Side-chain replacements in a nanobody against FliS

The target is the flagellar secretion chaperone FliS from a candidate division Zixibacteria bacterium. The site is a mostly helical surface that mixes hydrophobic and polar side chains. All structures and binding effects here are computed predictions, not experimental findings.

Target sequence: MNNHLRTYQQMHISGLNQKELIVILYSGALRFIEEGRVLILKKDVPGTHEKLSKARNIFIHLLSTLDMETGGEFAIKLSSLYAYFIEKITMANATKNVEELDEIVPFIKDIKEAWEKIDINGEDIPDSKKMSRMEPVQVFSAEA

Starting nanobody: EVQLVESGGGLVQAGGSLRLSCVASGIISSDSILAWYRQPPGNERDWVATISGNLAVYADSVKGRFTVSRDNAKNTLYLQMNSLEPEDTATYYCWDIGNDIWGQGTLVTVSS

Numbering runs sequentially along each chain, not by an antibody scheme. At the start, binder I33, T50, L55 and V57 cover target Q18, L21, I24 and L25. Binder Y37, W47, T50, W95 and I97 surround target H61. Each design is compared with the reference, the best design so far.

The first replacement is D31E in CDR1, where the aspartate has no lasting target contact. Predicted binding after D31E is improved, tentatively, and this becomes the reference. The glutamate makes no lasting contact either, but the pose shifts: binder V57 reaches target N17, and binder N99 hydrogen-bonds to target K54. Any benefit is probably indirect.

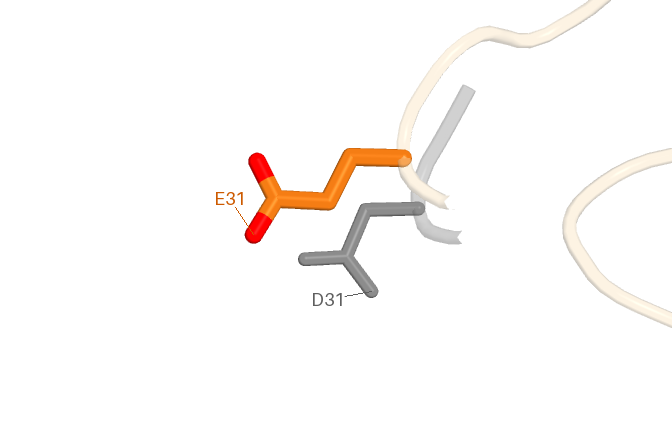
D31E, with no target residue near enough to draw; close-ups show old side chains in gray, new ones in orange and target residues in blue. Dashes in these pictures mark polar contacts in a single prediction; the text counts only contacts that most of the models share.

Next come V57Y in CDR2, with G98N and D100G in CDR3. The valine touches target N17, Q18 and L21, the glycine grazes K54, and the aspartate rests against N57. In the model, the set seems to hurt binding greatly. No reliable pose emerges. Tyrosine may crowd the interface, or moving the glycine may reshape CDR3; the effects cannot be separated.

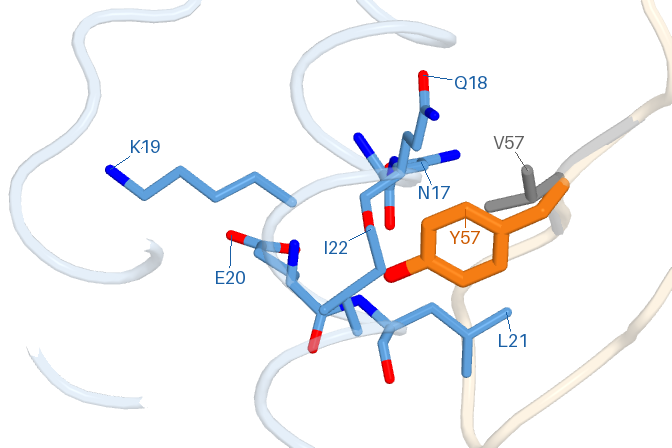
V57Y laid onto the earlier pose, with target N17, Q18, K19, E20, L21 and I22.

Another design combines S32E and I33F in CDR1 with S52R in CDR2. Binder S32 has no stable contact, I33 touches target L25, and S52 brushes L21 and I24. The predicted binding outlook is likely positive, and all three replacements enter the reference. F33 spans target L21, I24 and L25, R52 lies against I24, and E32 stays free, while binder I97 loses target I58. Fuller cover of the hydrophobic patch could help, but no single replacement can be credited.

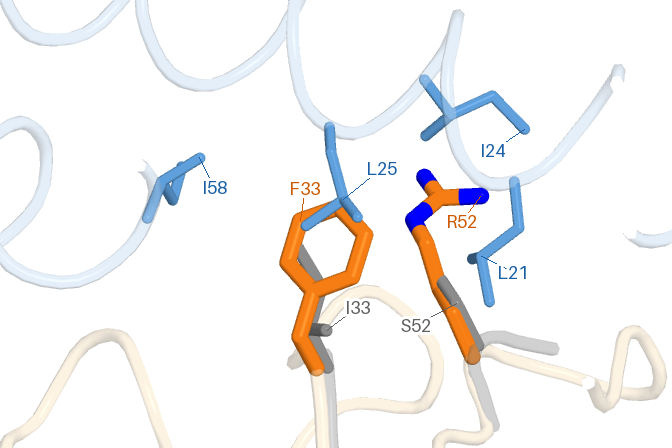
I33F and S52R, with target L21, I24, L25 and I58.

N54V, N99F and D100R follow. Binder N54 in CDR2 has no regular partner, N99 hydrogen-bonds to target K54, and D100 touches target N57. Computed binding is sharply reduced, and the model cannot place the binder with confidence. Phenylalanine cannot keep the asparagine's side-chain hydrogen bonding, and arginine brings positive charge near the lysine, so either could contribute.

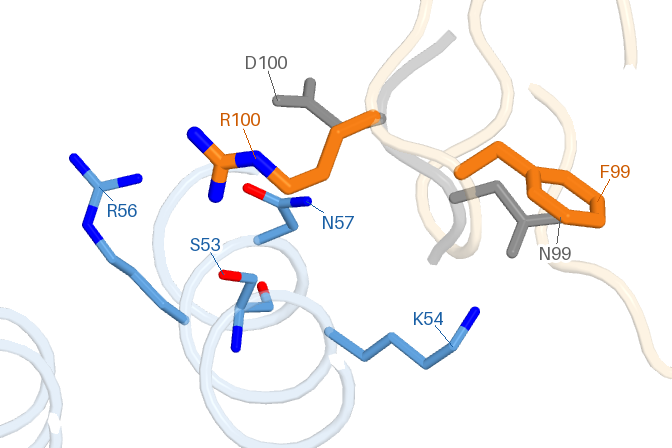
D100R and N99F laid onto the earlier pose, with target S53, K54, R56 and N57.

I97L changes a CDR3 residue that touches target N57 and H61 and hydrogen-bonds to N57 through backbone. The replacement seems to hurt predicted binding. Leucine keeps these contacts and adds target I58, but binder N99 loses its bond to K54. Isoleucine's branch near the backbone may hold the loop in a more useful shape.

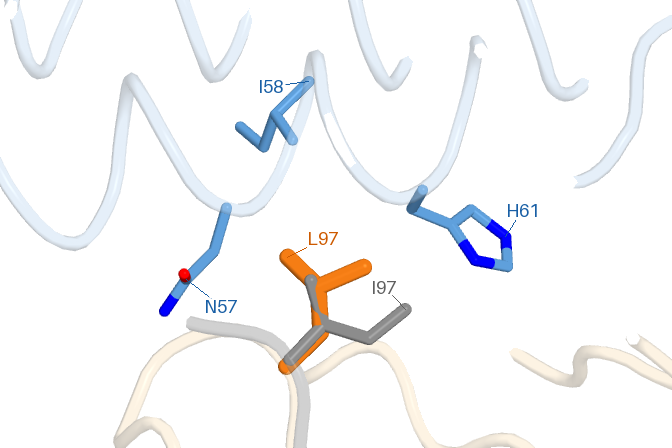
I97L, with the old binder laid onto the new pose, beside target N57, I58 and H61.

T50V and R52Y both alter CDR2. The threonine touches target L21 and H61 and hydrogen-bonds to H61; the arginine contacts I24. The modelled outlook is strongly negative, with no dependable pose. Valine has threonine's shape without its hydroxyl, so a lost hydrogen bond is plausible, though the rigid tyrosine may also fit poorly.

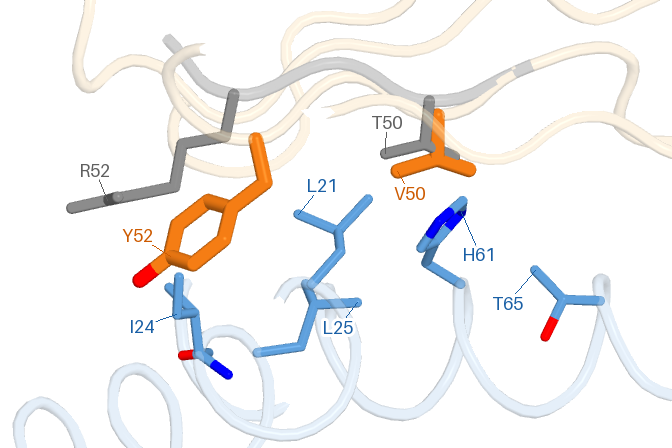
R52Y and T50V laid onto the earlier pose, with target L21, I24, L25, H61 and T65.

F33Q replaces the ring that covers target L21, I24 and L25. Predicted binding falls steeply. Glutamine still touches L21 and L25 and hydrogen-bonds to the L21 backbone, but the pose moves. Binder D100 gains a hydrogen bond to target N57, while I97 loses its hold on N57 and T50 its packing with H61. A polar amide appears ill suited to this hydrophobic patch, even when it finds a partner.

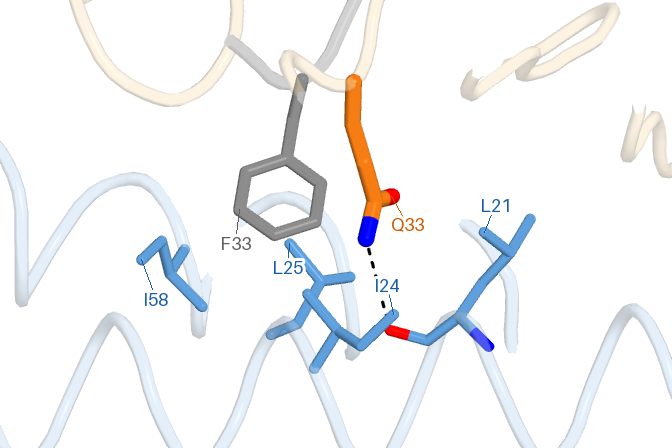
F33Q, with target L21, I24, L25 and I58.

F33W comes paired with D100L, changing the contacts with the same patch and with target N57. The pair seems very damaging to computed binding, and the binder's placement is uncertain. Tryptophan may be too large, or leucine may suit the polar surroundings poorly.

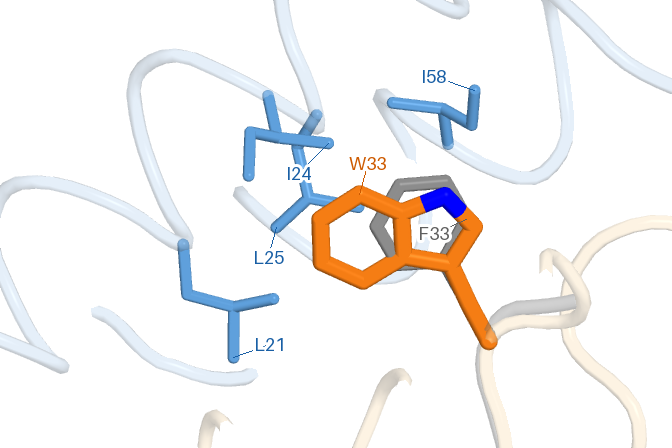
F33W laid onto the earlier pose, with target L21, I24, L25 and I58.

The next design carries T50D, N54H and G98I. Binder T50 touches target L21 and bonds to H61, binder N54 is free, and G98 has a backbone hydrogen bond to target K54. The predicted outlook is heavily negative, and no trustworthy pose results. Burying a charge beside L21 could be costly, as could forcing a branched side chain into a glycine position.

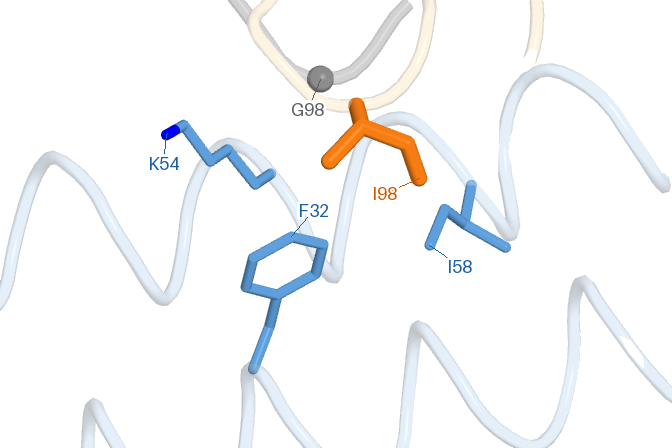
G98I, with target F32, K54 and I58.

F33I returns the starting residue in place of the ring over target L21, I24 and L25. Modelled binding is about unchanged, and the reference keeps F33. Isoleucine reaches only L25, while binder W47 picks up target S64. Hydrophobic character seems to matter more here than the ring's reach, suggesting that the earlier gain owes something to S32E or S52R.

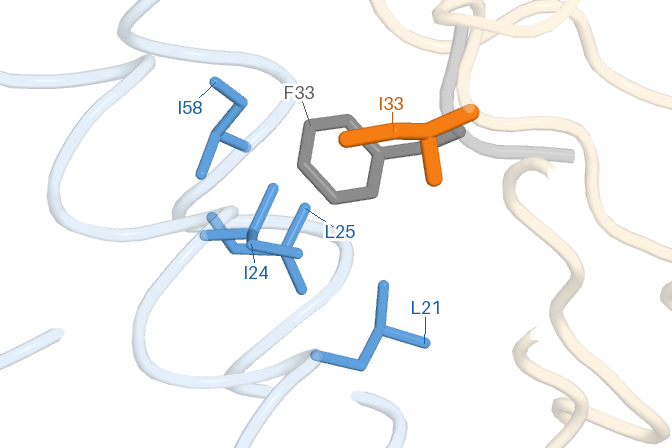
F33I, with target L21, I24, L25 and I58.

N54L and I97Y change a binder residue with no persistent contact and one that sits against target N57 and H61. Together they seem to hurt predicted binding severely, leaving no credible pose. Tyrosine may overfill the space beside H61, although N54L could share the blame.

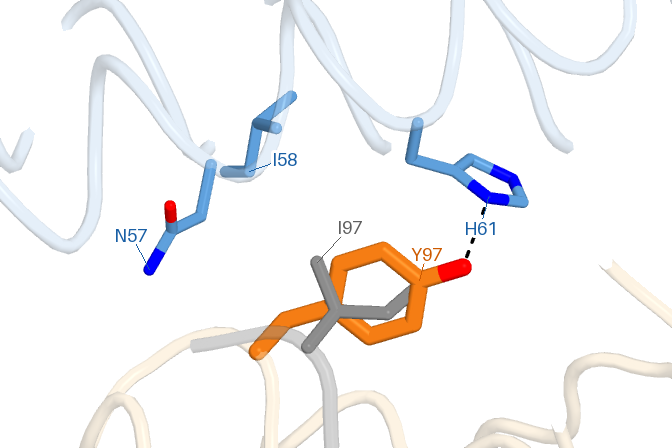
I97Y, with target N57, I58 and H61.

L55R replaces a CDR2 leucine lying against target E20. The computed binding outlook is markedly negative. Yet arginine forms a salt bridge with E20 and touches I24. Elsewhere, binder E32 pairs with target K54, F33 reaches I58, and K63 hydrogen-bonds to Q18. These added contacts do not explain the loss.

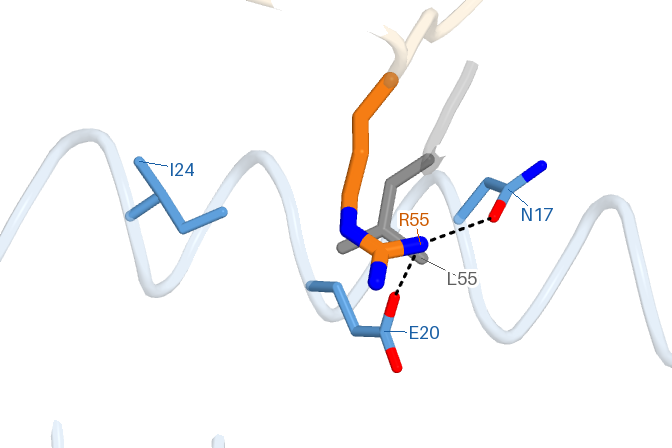
L55R, with target N17, E20 and I24.

V57A and Y58A shorten neighbouring CDR2 residues. The valine touches target Q18 and L21, and the tyrosine has no consistent contact. Predicted binding is improved, tentatively, and both join the reference. A57 keeps only Q18, and A58 gains a backbone hydrogen bond to it. Less bulk may let the backbone approach Q18, though neither replacement is tested alone.

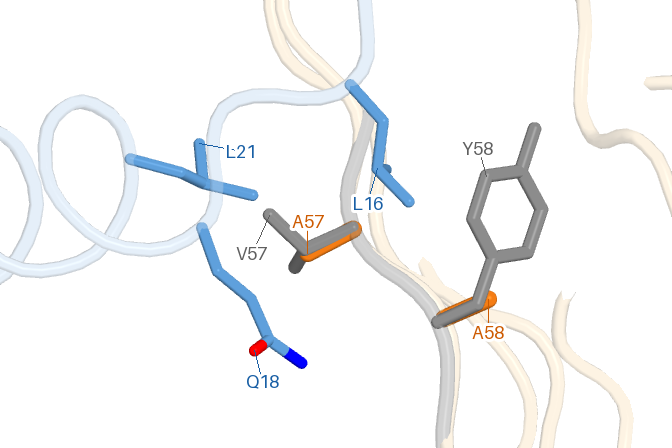
V57A and Y58A, with the old binder laid onto the new pose, beside target L16, Q18 and L21.

L55S is then combined with I97L. Binder L55 touches target E20, and I97 contacts N57 and H61. In the model, this seems to hurt binding badly. S55 touches L21 instead of E20; L97 keeps H61 and the backbone bond but no longer nestles against N57. I97L alone carries a smaller penalty on an earlier reference, so the serine probably adds to the cost.

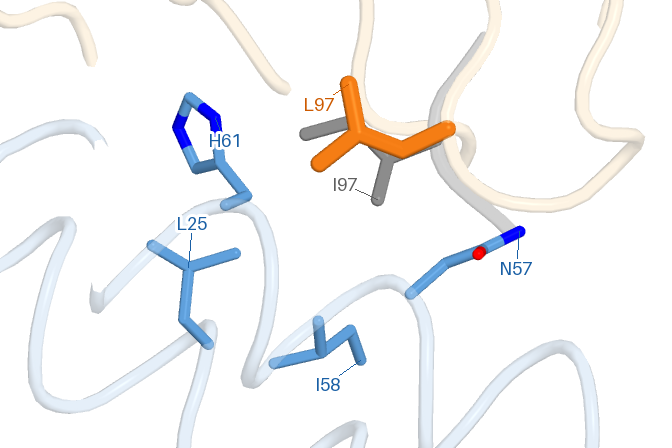
I97L from the design with L55S, beside target L25, N57, I58 and H61.

L55S and I97L appear again with A58Y, altering the residues that contact target E20, N57 and H61 and the one whose backbone bonds to Q18. The predicted outlook is strongly negative. S55 meets L21, L97 retains only H61, and Y58 has no lasting contact. The missing Q18 bond fits the idea that alanine allows a closer approach, but the other replacements already fare very poorly without A58Y.

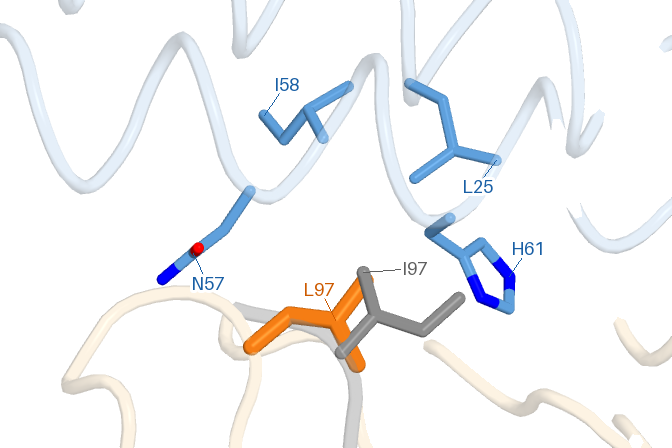
I97L from the design with L55S and A58Y, beside target L25, N57, I58 and H61.

N54G removes a binder side chain with no stable target partner. Computed binding stays about the same, and the reference stands. Glycine makes no lasting contact either, so the asparagine appears dispensable.

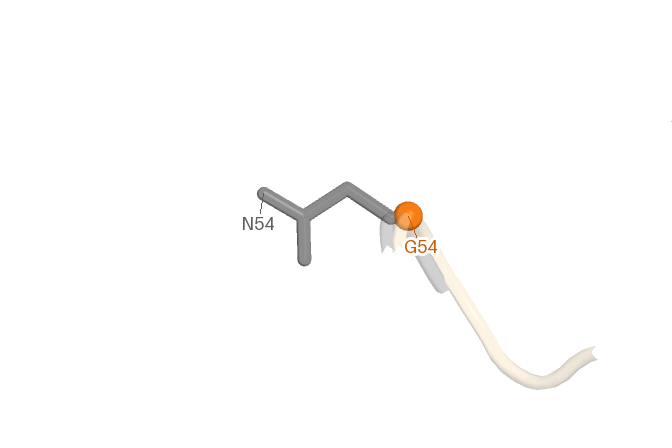
N54G, with no target residue near enough to draw.

D100N neutralizes the aspartate resting against target N57. It seems not to matter for predicted binding and is not carried forward. N100 only skims N57, binder W95 loses that residue, and binder L55 gains target I24. The negative charge appears unnecessary.

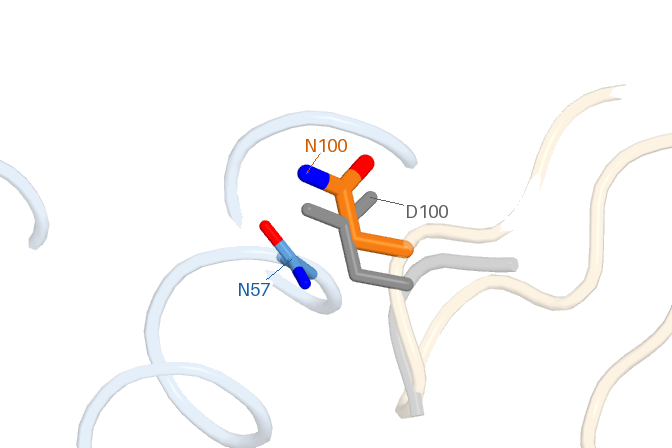
D100N, with target N57.

The best design overall carries D31E, S32E, I33F, S52R, V57A and Y58A. Its predicted binding is far better than that of the start, and its interface is modelled with confidence.

Final nanobody: EVQLVESGGGLVQAGGSLRLSCVASGIISSEEFLAWYRQPPGNERDWVATIRGNLAAAADSVKGRFTVSRDNAKNTLYLQMNSLEPEDTATYYCWDIGNDIWGQGTLVTVSS

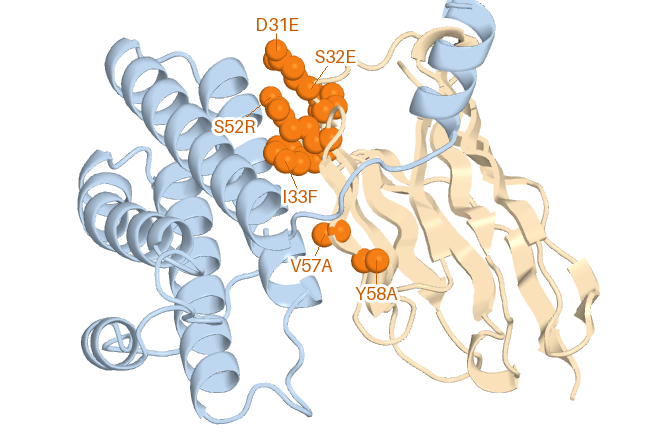
The final complex, with the target in pale blue, the binder in pale orange and side chains that differ from the start as orange spheres.

The predictions favor a binder that covers target L21, I24 and L25 while enclosing H61. Binder position 33 suits phenylalanine or isoleucine, with R52 alongside target I24. Around H61, the best design retains hydrogen bonds from Y37 and T50 and nonpolar contact from W47, W95 and I97. Leucine is preferred at binder 55, and paired alanines at 57 and 58 go with a backbone bond to target Q18. Polar N99 meets target K54, while binder 100 accepts aspartate or asparagine and binder 54 tolerates glycine.

The predictions argue against glutamine at binder 33, arginine at 55 and leucine at 97, even though each makes new contacts. Bulkier residues at 33, 57, 97 or 98, and replacements of T50 or N99, also warrant caution, though they fare poorly only in combinations that leave the cause open.